# Mutational analysis of a minibinder against Treponema D-alanine--D-alanine ligase

The target is D-alanine--D-alanine ligase from Treponema, an enzyme that makes a dipeptide needed for the bacterial cell wall.

Target sequence: MNIAIIYGGRSGEHEISLISAAAIARAVGKNHSVTLIGITKKGEWYLQDSEEYERICKEQDSPLTITEKPENAISVIPAGKKNAFRTADKTLSIDVVFPALHGTYGEDGTIQGLLDMADIAYVGCSTMSSSLTMDKEKTKLVAEASGIKVVPYICMKRCDLNDSQRYDEMFQRAIDTLGFPLFIKPCCAGSSNGGSKAQTPKEFSFALMEAFSWDDKVLIEKAINAKEVECSVTGNSVTAATGSETDSVKAYIPGEILPTHTFYDFDAKYNDPDGAKLKIPADISADMIETVRSTAVKIYKAMDGSGLSRVDFFIDRDTNELYFNEINTMPGFTPISMFPKMCGEAGLDFPQLTNLLIDEAVSRHSEKSKLQTSR

Starting minibinder, 66 residues: SLEELLERVDDMDFDIDDFLEFVREIKELMEDDDFEDDDDGDEALEIFWEAYEKFMEYLRERRRRR

Co-folded model of the target and the binder:
């Protein structure tokens, strides 16, 4: 098959996408043809020359680059299916799209909506699931409806700043119901930008306004002294056939993010390209491993997950209680990133993982194409 | 700079958008590698709280006119 890898993007995670996409291209190219489509920081789409693919295959640690040749500017044609991608002089033949886009415009339903309108198979969650899971408040509401424990929270919106009485009421309600320490974060921002802890009302006011400079929706949580544990999930929670090896929902061995300023040694840890220190498997009991995995599956199913997601948890260090934090539909995807490392510990290596995701995308698109769309 | 930010507090129209842009600028200065001095951090926070008080006064004035 010919797999289009779309990478870069108009996002603060552009550079990580270049690294993830290079790794994906090398792995996919073992069994498939690869087409590279770079998106600039301004949001412009360019077909890349085959020499760029050859280069990264020779230079195993090199990220992809984006060359902006006007004749290679891409147009996406509605209903074009395998022929949806065009330059001035060419119509491309693409079997599956692999969007290697992190954060804004990659995980929020926008690229997925475009690809849905093009009617082409693509890796990852649907438009609805991507949009839903990008919003931490809406994600928590759905998780709670499924009986999943979340960190206690209050959501504040930009419109709540328009009325001093409403603002003061919500400010005090957060203090009274959640209690210090608080953690304040943007609801929809793709990076960890704008998140901070508050111990006092003055600190809370600063944290709140700083978060609002990033997002019109801000989440106020009870701060928990917790281990941060993550779990990879693959499969199709909507259409998978019973017993399908390709599509059945599977949670992998959990990993733990270690605090950078509280550990003494790097014994069982290594760096994520995002700068995180990782331990796989997580340092938790066998019973908690199974609880994390089963809860990750339950969350993934509640969000109508497809393709992949990384489900993030807190485990309270004092009570050992498990809390759902957030779910990421296009996590870091280099060979040393947490998501593929957790899959690899379960025996699914990086090339096998990319093939699994591509096969699920084909199957999901085929099943969707069987649905009646006209009378 | 801190000096430029402080002067702007005195002259700023404090609608929500202007205030949030100001907060982002303070945070960017606090994250500068040269800005890890405790004295500079305290000064930046004092500038923030002065602007925040003016913003809250703006909101209270806006409510009374409506």
């Amino acid at each position: 098959m010919n797999i289009a890898i779309i990478y870069g993007g108009r996002s603060g995670e552009h550079e990580i996408s270049l690294i993830s996409a290079a790794a994906i291209a090398r792995a996919v190219g073992k069994n498939h043809s690869v087409t590279l489509i770079g998106i600039t920081k301004k949001g412009e789409w360019y077909l890349q020359d085959s020499e760029e693919y050859e280069r990264i295959c020779k230079e195993q640690d090199s990220p992809l680059t984006i060359t902006e040749k006007p004749e290679n500017a891409i147009s996406v044609i509605p209903a074009g299916k395998k022929n949806a991608f065009r330059t001035a002089d060419k119509t491309l033949s693409i079997d599956v799209v692999f969007p290697a886009l992190h954060g804004t415009y990659g995980e929020d339903g926008t690229i997925q909506g475009l690809l849905d309108m093009a009617d082409i198979a693509y890796v990852g969650c649907s438009t609805m699931s991507s949009s839903l899971t990008m919003d931490k408040e809406k994600t928590k509401l759905v998780a709670e409806a499924s009986g999943i424990k979340v960190v206690p929270y209050i959501c504040m919106k930009r419109c709540d700043l328009n009325d001093s009485q409403r603002y003061d009421e919500m400010f005090q309600r957060a203090i009274d119901t959640l209690g210090f320490p608080l953690f304040i974060k943007p609801c929809c921002a793709g990076s960890s930008n704008g998140g901070s802890k508050a111990q006092t009302p003055k600190e809370f006011s600063f944290a709140l306004m700083e978060a609002f400079s990033w997002d019109d929706k801000v989440l106020i949580e009870k701060a928990i002294n917790a281990k941060e544990v993550e779990c990879s999930v693959t499969g199709n929670s909507v259409t998978a056939a019973t017993g399908s090896e390709t599509d059945s929902v599977k949670a992998y061995i959990p990993g733990e993010i270690l605090p950078t300023h509280t550990f003494y040694d790097f014994d069982a840890k290594y760096n994520d390209p995002d700068g995180a220190k990782l331990k796989i498997p997580a340092d938790i009991s066998a019973d908690m491993i199974e609880t994390v995995r089963s809860t990750a599956v339950k969350i993934y199913k509640a969000m109508d997950g497809s393709g992949l997601s990384r489900v993030d948890f807190f485990i309270d260090r004092d009570t050992n209680e498990l809390y759902f934090n957030e779910i990421n539909t296009m996590p870091g995807f280099t060979p040393i990133s947490m998501f593929p490392k957790m899959c690899g510990e379960a025996g699914l290596d990086f090339p096998q993982l990319t093939n699994l995701l591509i096969d699920e995308a084909v199957s999901r698109h085929s099943e969707k194409s069987k649905l009646q769309t006209s009378r | 700079s801190l000096e430029e930010l402080l002067e702007r507090v005195d002259d700023m129209d404090f609608d929500i958008d202007d205030f949030l842009e100001f907060v982002r600028e303070i945070k960017e200065l606090m994250e500068d590698d040269d800005f890890e001095d405790d004295d500079d951090g305290d000064e930046a926070l004092e500038i923030f709280w002065e602007a925040y008080e003016k913003f809250m006064e703006y909101l209270r004035e806006r409510r009374r006119r409506r």

The site comprises two largely helical stretches of the target, R158 to F171 and K202 to W214. It presents nonpolar and aromatic side chains, including L161, Y167, F206 and M209, among charged ones such as R158, D163, K202 and E210. The binder meets it with helices 2 and 3.

All structures and binding outcomes here are computed predictions, with no affinity measurements behind them. Each mutant is made from, and compared with, the best design so far, called the template.

## 1. L45M

L45M, in binder helix 3, is predicted to improve binding. The leucine rests against target F206, whereas methionine contacts both F206 and K202. Its longer, flexible side chain may be better able to span the aromatic ring and the hydrocarbon stem of the lysine. Although binder L59 loses its contact with target S164, this mutant becomes the template.

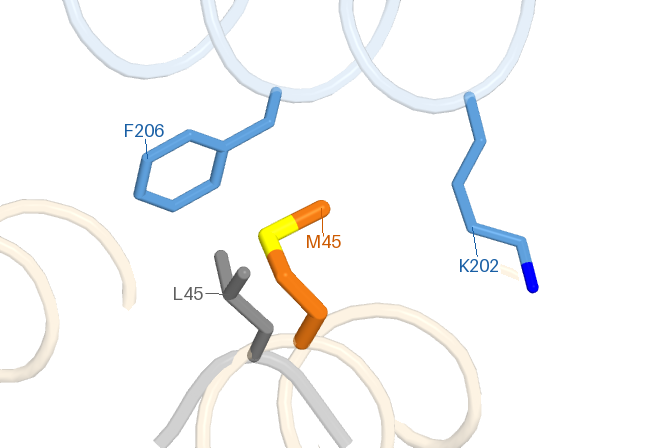
L45M beside target K202 and F206, with the old side chain in gray, the new one in orange and target residues in blue. Each close-up shows one of several predicted models, with close polar atoms joined by dashes; the text goes by what most predictions agree on, which may be fewer bonds.

## 2. W49E

W49E, in helix 3, leaves predicted binding essentially unchanged. Tryptophan lies against target K202, and glutamate keeps that contact while adding a salt bridge. The charge pair may only repay the cost of giving up a broad aromatic surface and partly desolvating a carboxylate. The template keeps W49.

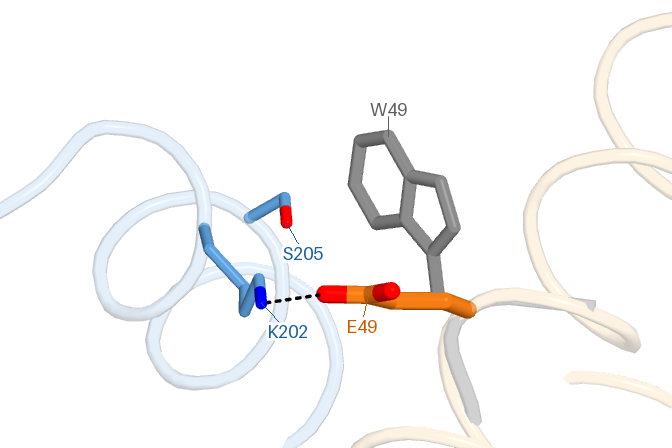
W49E with target K202 and S205.

## 3. G41Q

The helix 3 mutant G41Q comes out ahead in the prediction. Neither residue makes a persistent contact with the target, so the contacts do not explain the gain. Glutamine favors a helix more than glycine does and may stabilize the segment leading into binder M45 and F48. The mutation is carried forward.

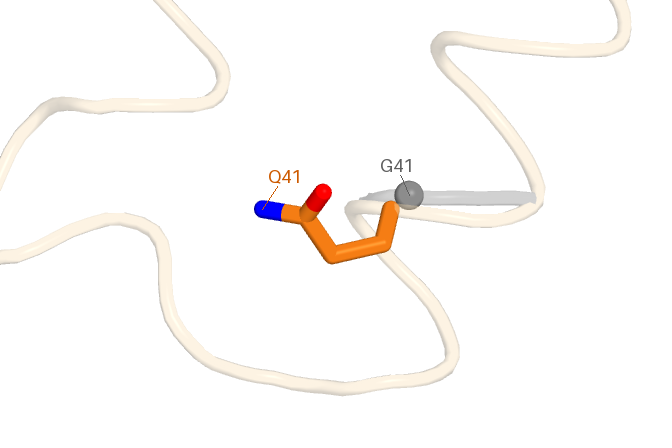
G41Q in the binder, with no target residue near enough to be shown.

## 4. F14Y, I16T, E21R and D39E

Together, F14Y, I16T, E21R and D39E give a predicted gain. Binder positions 14 (loop), 21 (helix 2) and 39 (helix 3) have no lasting target contact before or after. In helix 2, I16 touches target R158 and L161, while the smaller, more polar threonine retains only R158. Binder R62 also loses a hydrogen bond to the backbone of target N162.

These losses do not account for the improvement, which cannot be assigned to any one mutation. All four enter the template.

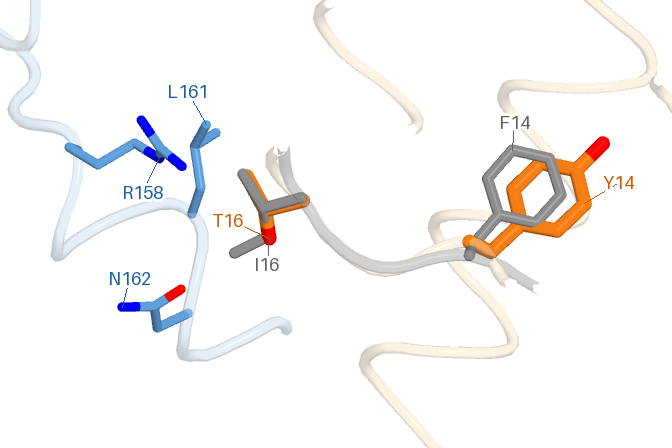
I16T and F14Y with target R158, L161 and N162.

## 5. I26L, M45W, M56N and R60T

Combining I26L, M45W, M56N and R60T produces a large predicted loss. In helix 2, residue 26 stays against target F206. In helix 3, W45 keeps the contacts with target K202 and F206 and adds E203, but N56 only grazes target Y167, against which methionine was packed. R60 brushes target S164 and D168, and threonine brushes only S164. Elsewhere, binder E46 loses its salt bridge to target K202, and binder R63 its packing against target Q165.

The bulky tryptophan may disturb its neighbors, and a short polar asparagine may cover the tyrosine ring poorly, but these effects are not separated. The template is retained.

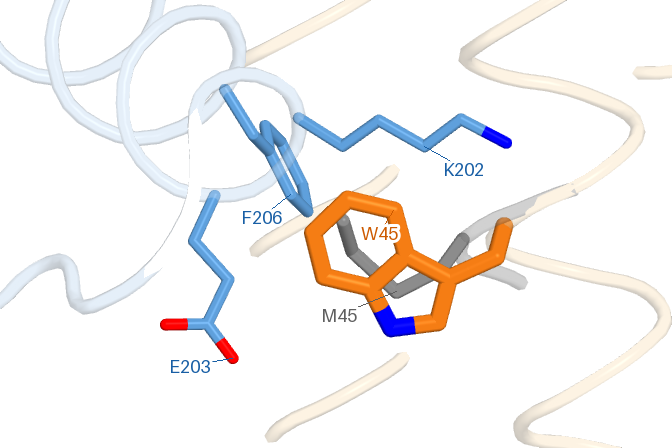
M45W with target K202, E203 and F206.

## 6. R24K, F55Y, R60L and R62M

The mutant carrying R24K, F55Y, R60L and R62M comes out behind in the prediction. Binder R24, in helix 2, lies against target S213 and W214 and hydrogen-bonds to both the backbone and side chain of S213. Lysine keeps only a marginal contact with S213. In helix 3, Y55 meets target M209 more fully than phenylalanine does, L60 keeps a faint contact with target S164 but not D168, and M62 gives up a faint one with target N162.

Lysine lacks arginine's flat, multi-donor guanidinium group, which makes R24K a plausible cause, although it is not tested alone. None of the mutations is kept.

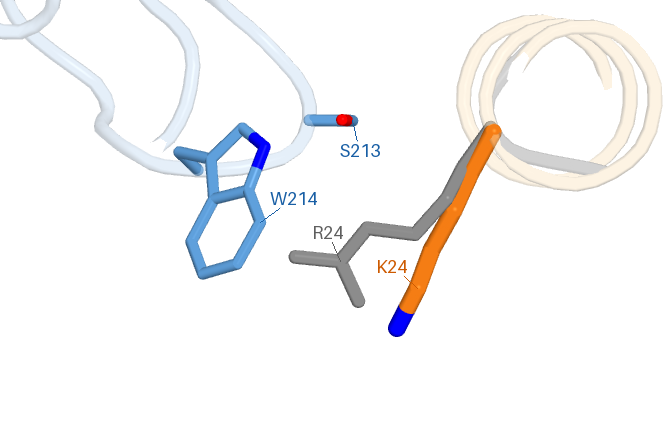
R24K with target S213 and W214.

## 7. L20F, V23F, R24V and K27L

The helix 2 mutations L20F, V23F, R24V and K27L are predicted to impair binding severely. In the template, L20 contacts target R158, M209, F212 and S213, and V23 contacts target F206, M209 and E210. Binder R24 engages target S213 and W214, while binder K27 lies along target F206 and E210.

The mutant cannot be placed reliably on the target, so its contacts are unknown. Two phenylalanines may overfill a closely fitted surface, and valine cannot supply arginine's side-chain hydrogen bonds. The template stands.

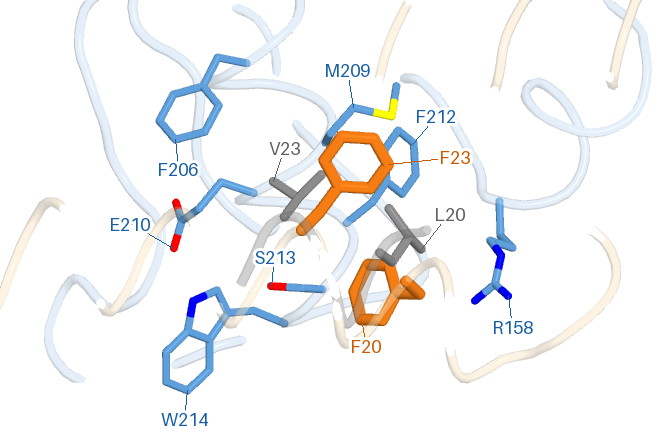
L20F and V23F, overlaid on the template's pose, with target residues including R158, F206, M209, E210 and F212.

## 8. D42E

D42E, in helix 3, is about neutral in the prediction. Neither side chain engages the target consistently, and adding a methylene group while preserving the charge probably changes little. D42 is kept.

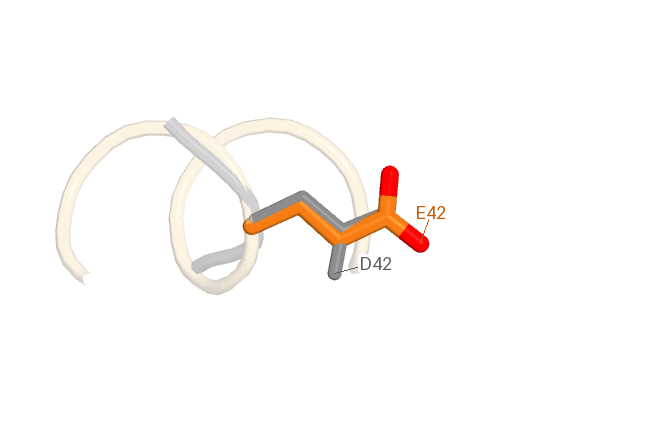
D42E in the binder, with no target residue within drawing range.

## 9. I26L, E46V, F48V and M56Q

With I26L, E46V, F48V and M56Q, the design comes out far behind in the prediction. In the template, I26 of helix 2 touches target F206. On helix 3, E46 forms a salt bridge with target K202, F48 sits against target S205, F206 and M209, and M56 contacts target Y167.

No dependable bound arrangement emerges for the mutant. It removes a charge, shrinks a central aromatic side chain and makes a nonpolar contact polar, any of which could contribute. The mutations are discarded.

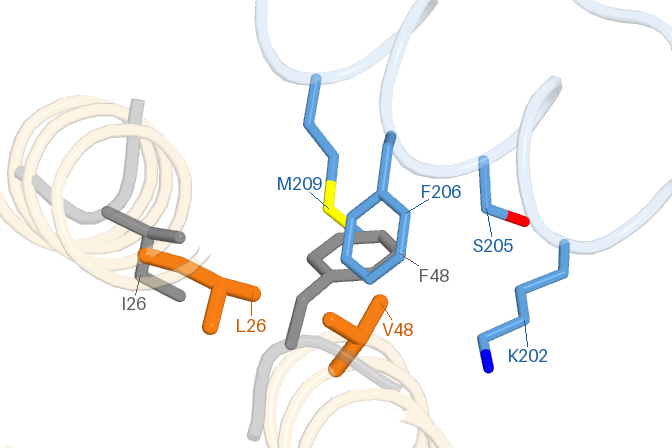
F48V and I26L with target K202, S205, F206 and M209.

## 10. M56L

M56L, in helix 3, makes no appreciable difference to predicted binding. Leucine rests against target Y167 as methionine does, suggesting that a nonpolar side chain of similar size suffices and that the sulfur is dispensable. The template keeps M56.

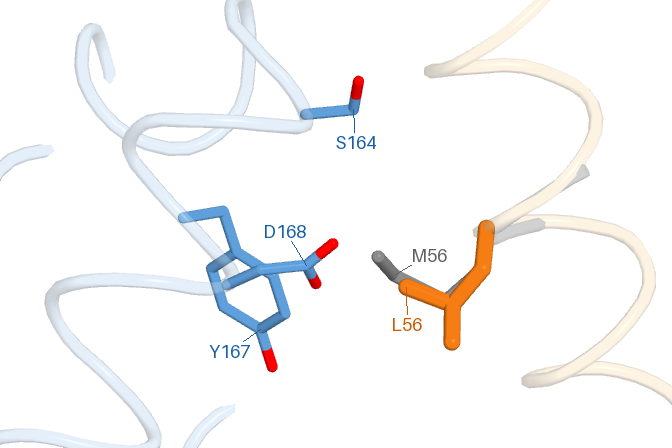
M56L with target S164, Y167 and D168.

## 11. E36M

The loop mutant E36M comes out level with the template in the prediction. Neither glutamate nor methionine holds a contact with the target, so the added nonpolar surface apparently finds no partner there. The mutation is not adopted.

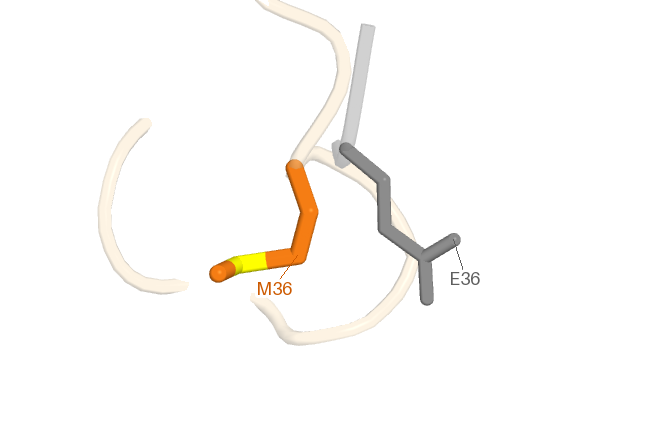
E36M in the binder, with no target residue close enough to appear.

## 12. M30Y, M56I, R60H and R62N

M30Y, M56I, R60H and R62N together bring a large predicted loss. Binder M30, in helix 2, contacts target F206, whereas tyrosine has no stable target contact. In helix 3, I56 still meets target Y167, H60 settles against target S164 where arginine only skims S164 and D168, and N62 loses a light touch on target N162. Binder M45 also loses contact with target K202.

Poorer packing around target F206 and K202 is a reasonable explanation, though no single mutation is isolated. The template is unchanged.

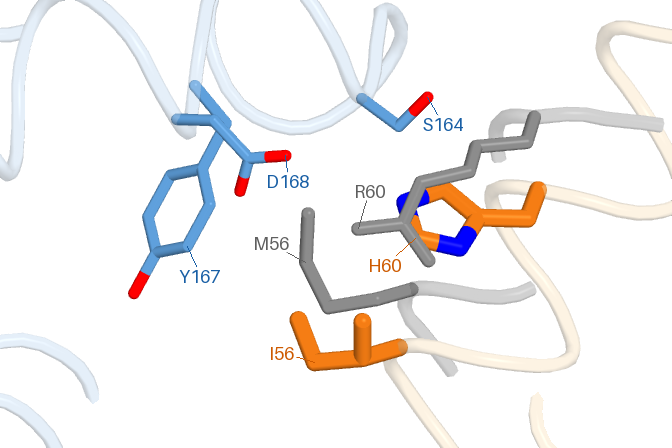
R60H and M56I with target S164, Y167 and D168.

## 13. F48I

F48I, in helix 3, is predicted to impair binding greatly. Phenylalanine contacts target S205, F206 and M209, and with isoleucine the binder has no reliably modelled position on the target. The smaller, β-branched side chain probably cannot fill the space occupied by the ring, and may also support the binder's fold less well. This agrees with mutant 9, which contains F48V. F48 is retained.

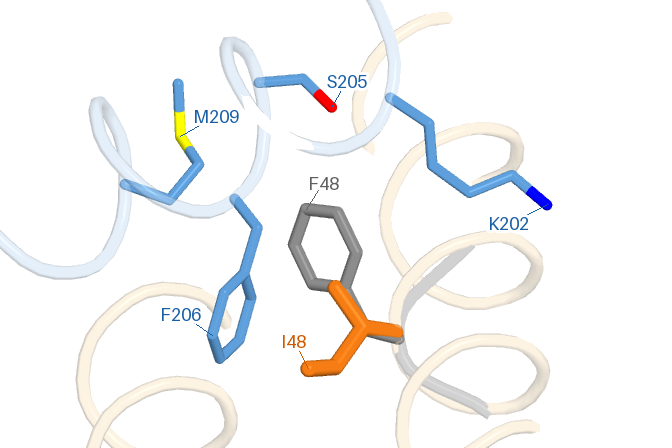
F48I, superimposed on the template's pose, with target K202, S205, F206 and M209.

## The final design and what the target favors

The best design is mutant 4, which carries F14Y, I16T, E21R, D39E, G41Q and L45M. It comes out far ahead of the starting design in the prediction, and its interface is modelled with confidence.

Final sequence: SLEELLERVDDMDYDTDDFLRFVREIKELMEDDDFEDDEDQDEAMEIFWEAYEKFMEYLRERRRRR

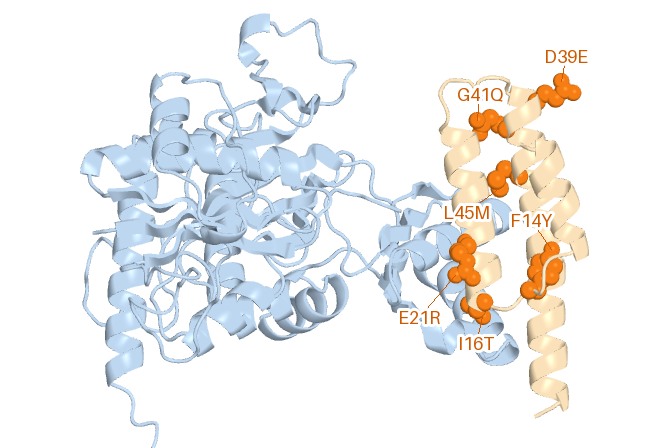
The final complex, with the target in pale blue, the binder in pale orange and side chains that differ from the start as orange spheres.

The predictions favor a closely fitted, largely nonpolar surface over target F206 and M209, supplied by binder F19, L20, V23, I26, M30, M45 and F48. Single mutations support phenylalanine over isoleucine at position 48 and methionine over leucine at 45. Nearby, target Y167 is met by a hydrogen bond from binder Y52 and by a nonpolar residue at 56, where methionine and leucine serve about equally.

Around this patch, the modelled interface pairs binder D17 with target R158, binder E46 with target K202, and binder R63 with target D163 and Q165. Arginine appears preferable at binder position 24, facing target S213 and W214, although that evidence comes from combined mutations. A further salt bridge from position 49 brings no predicted gain. Away from the interface, glutamine is favored over glycine at helical position 41.

The predictions argue most directly against a smaller, β-branched residue at position 48. Less specifically, they disfavor combinations that put bulky aromatics at binder positions 20, 23, 30 or 45, place a polar amide at 56, or remove R24.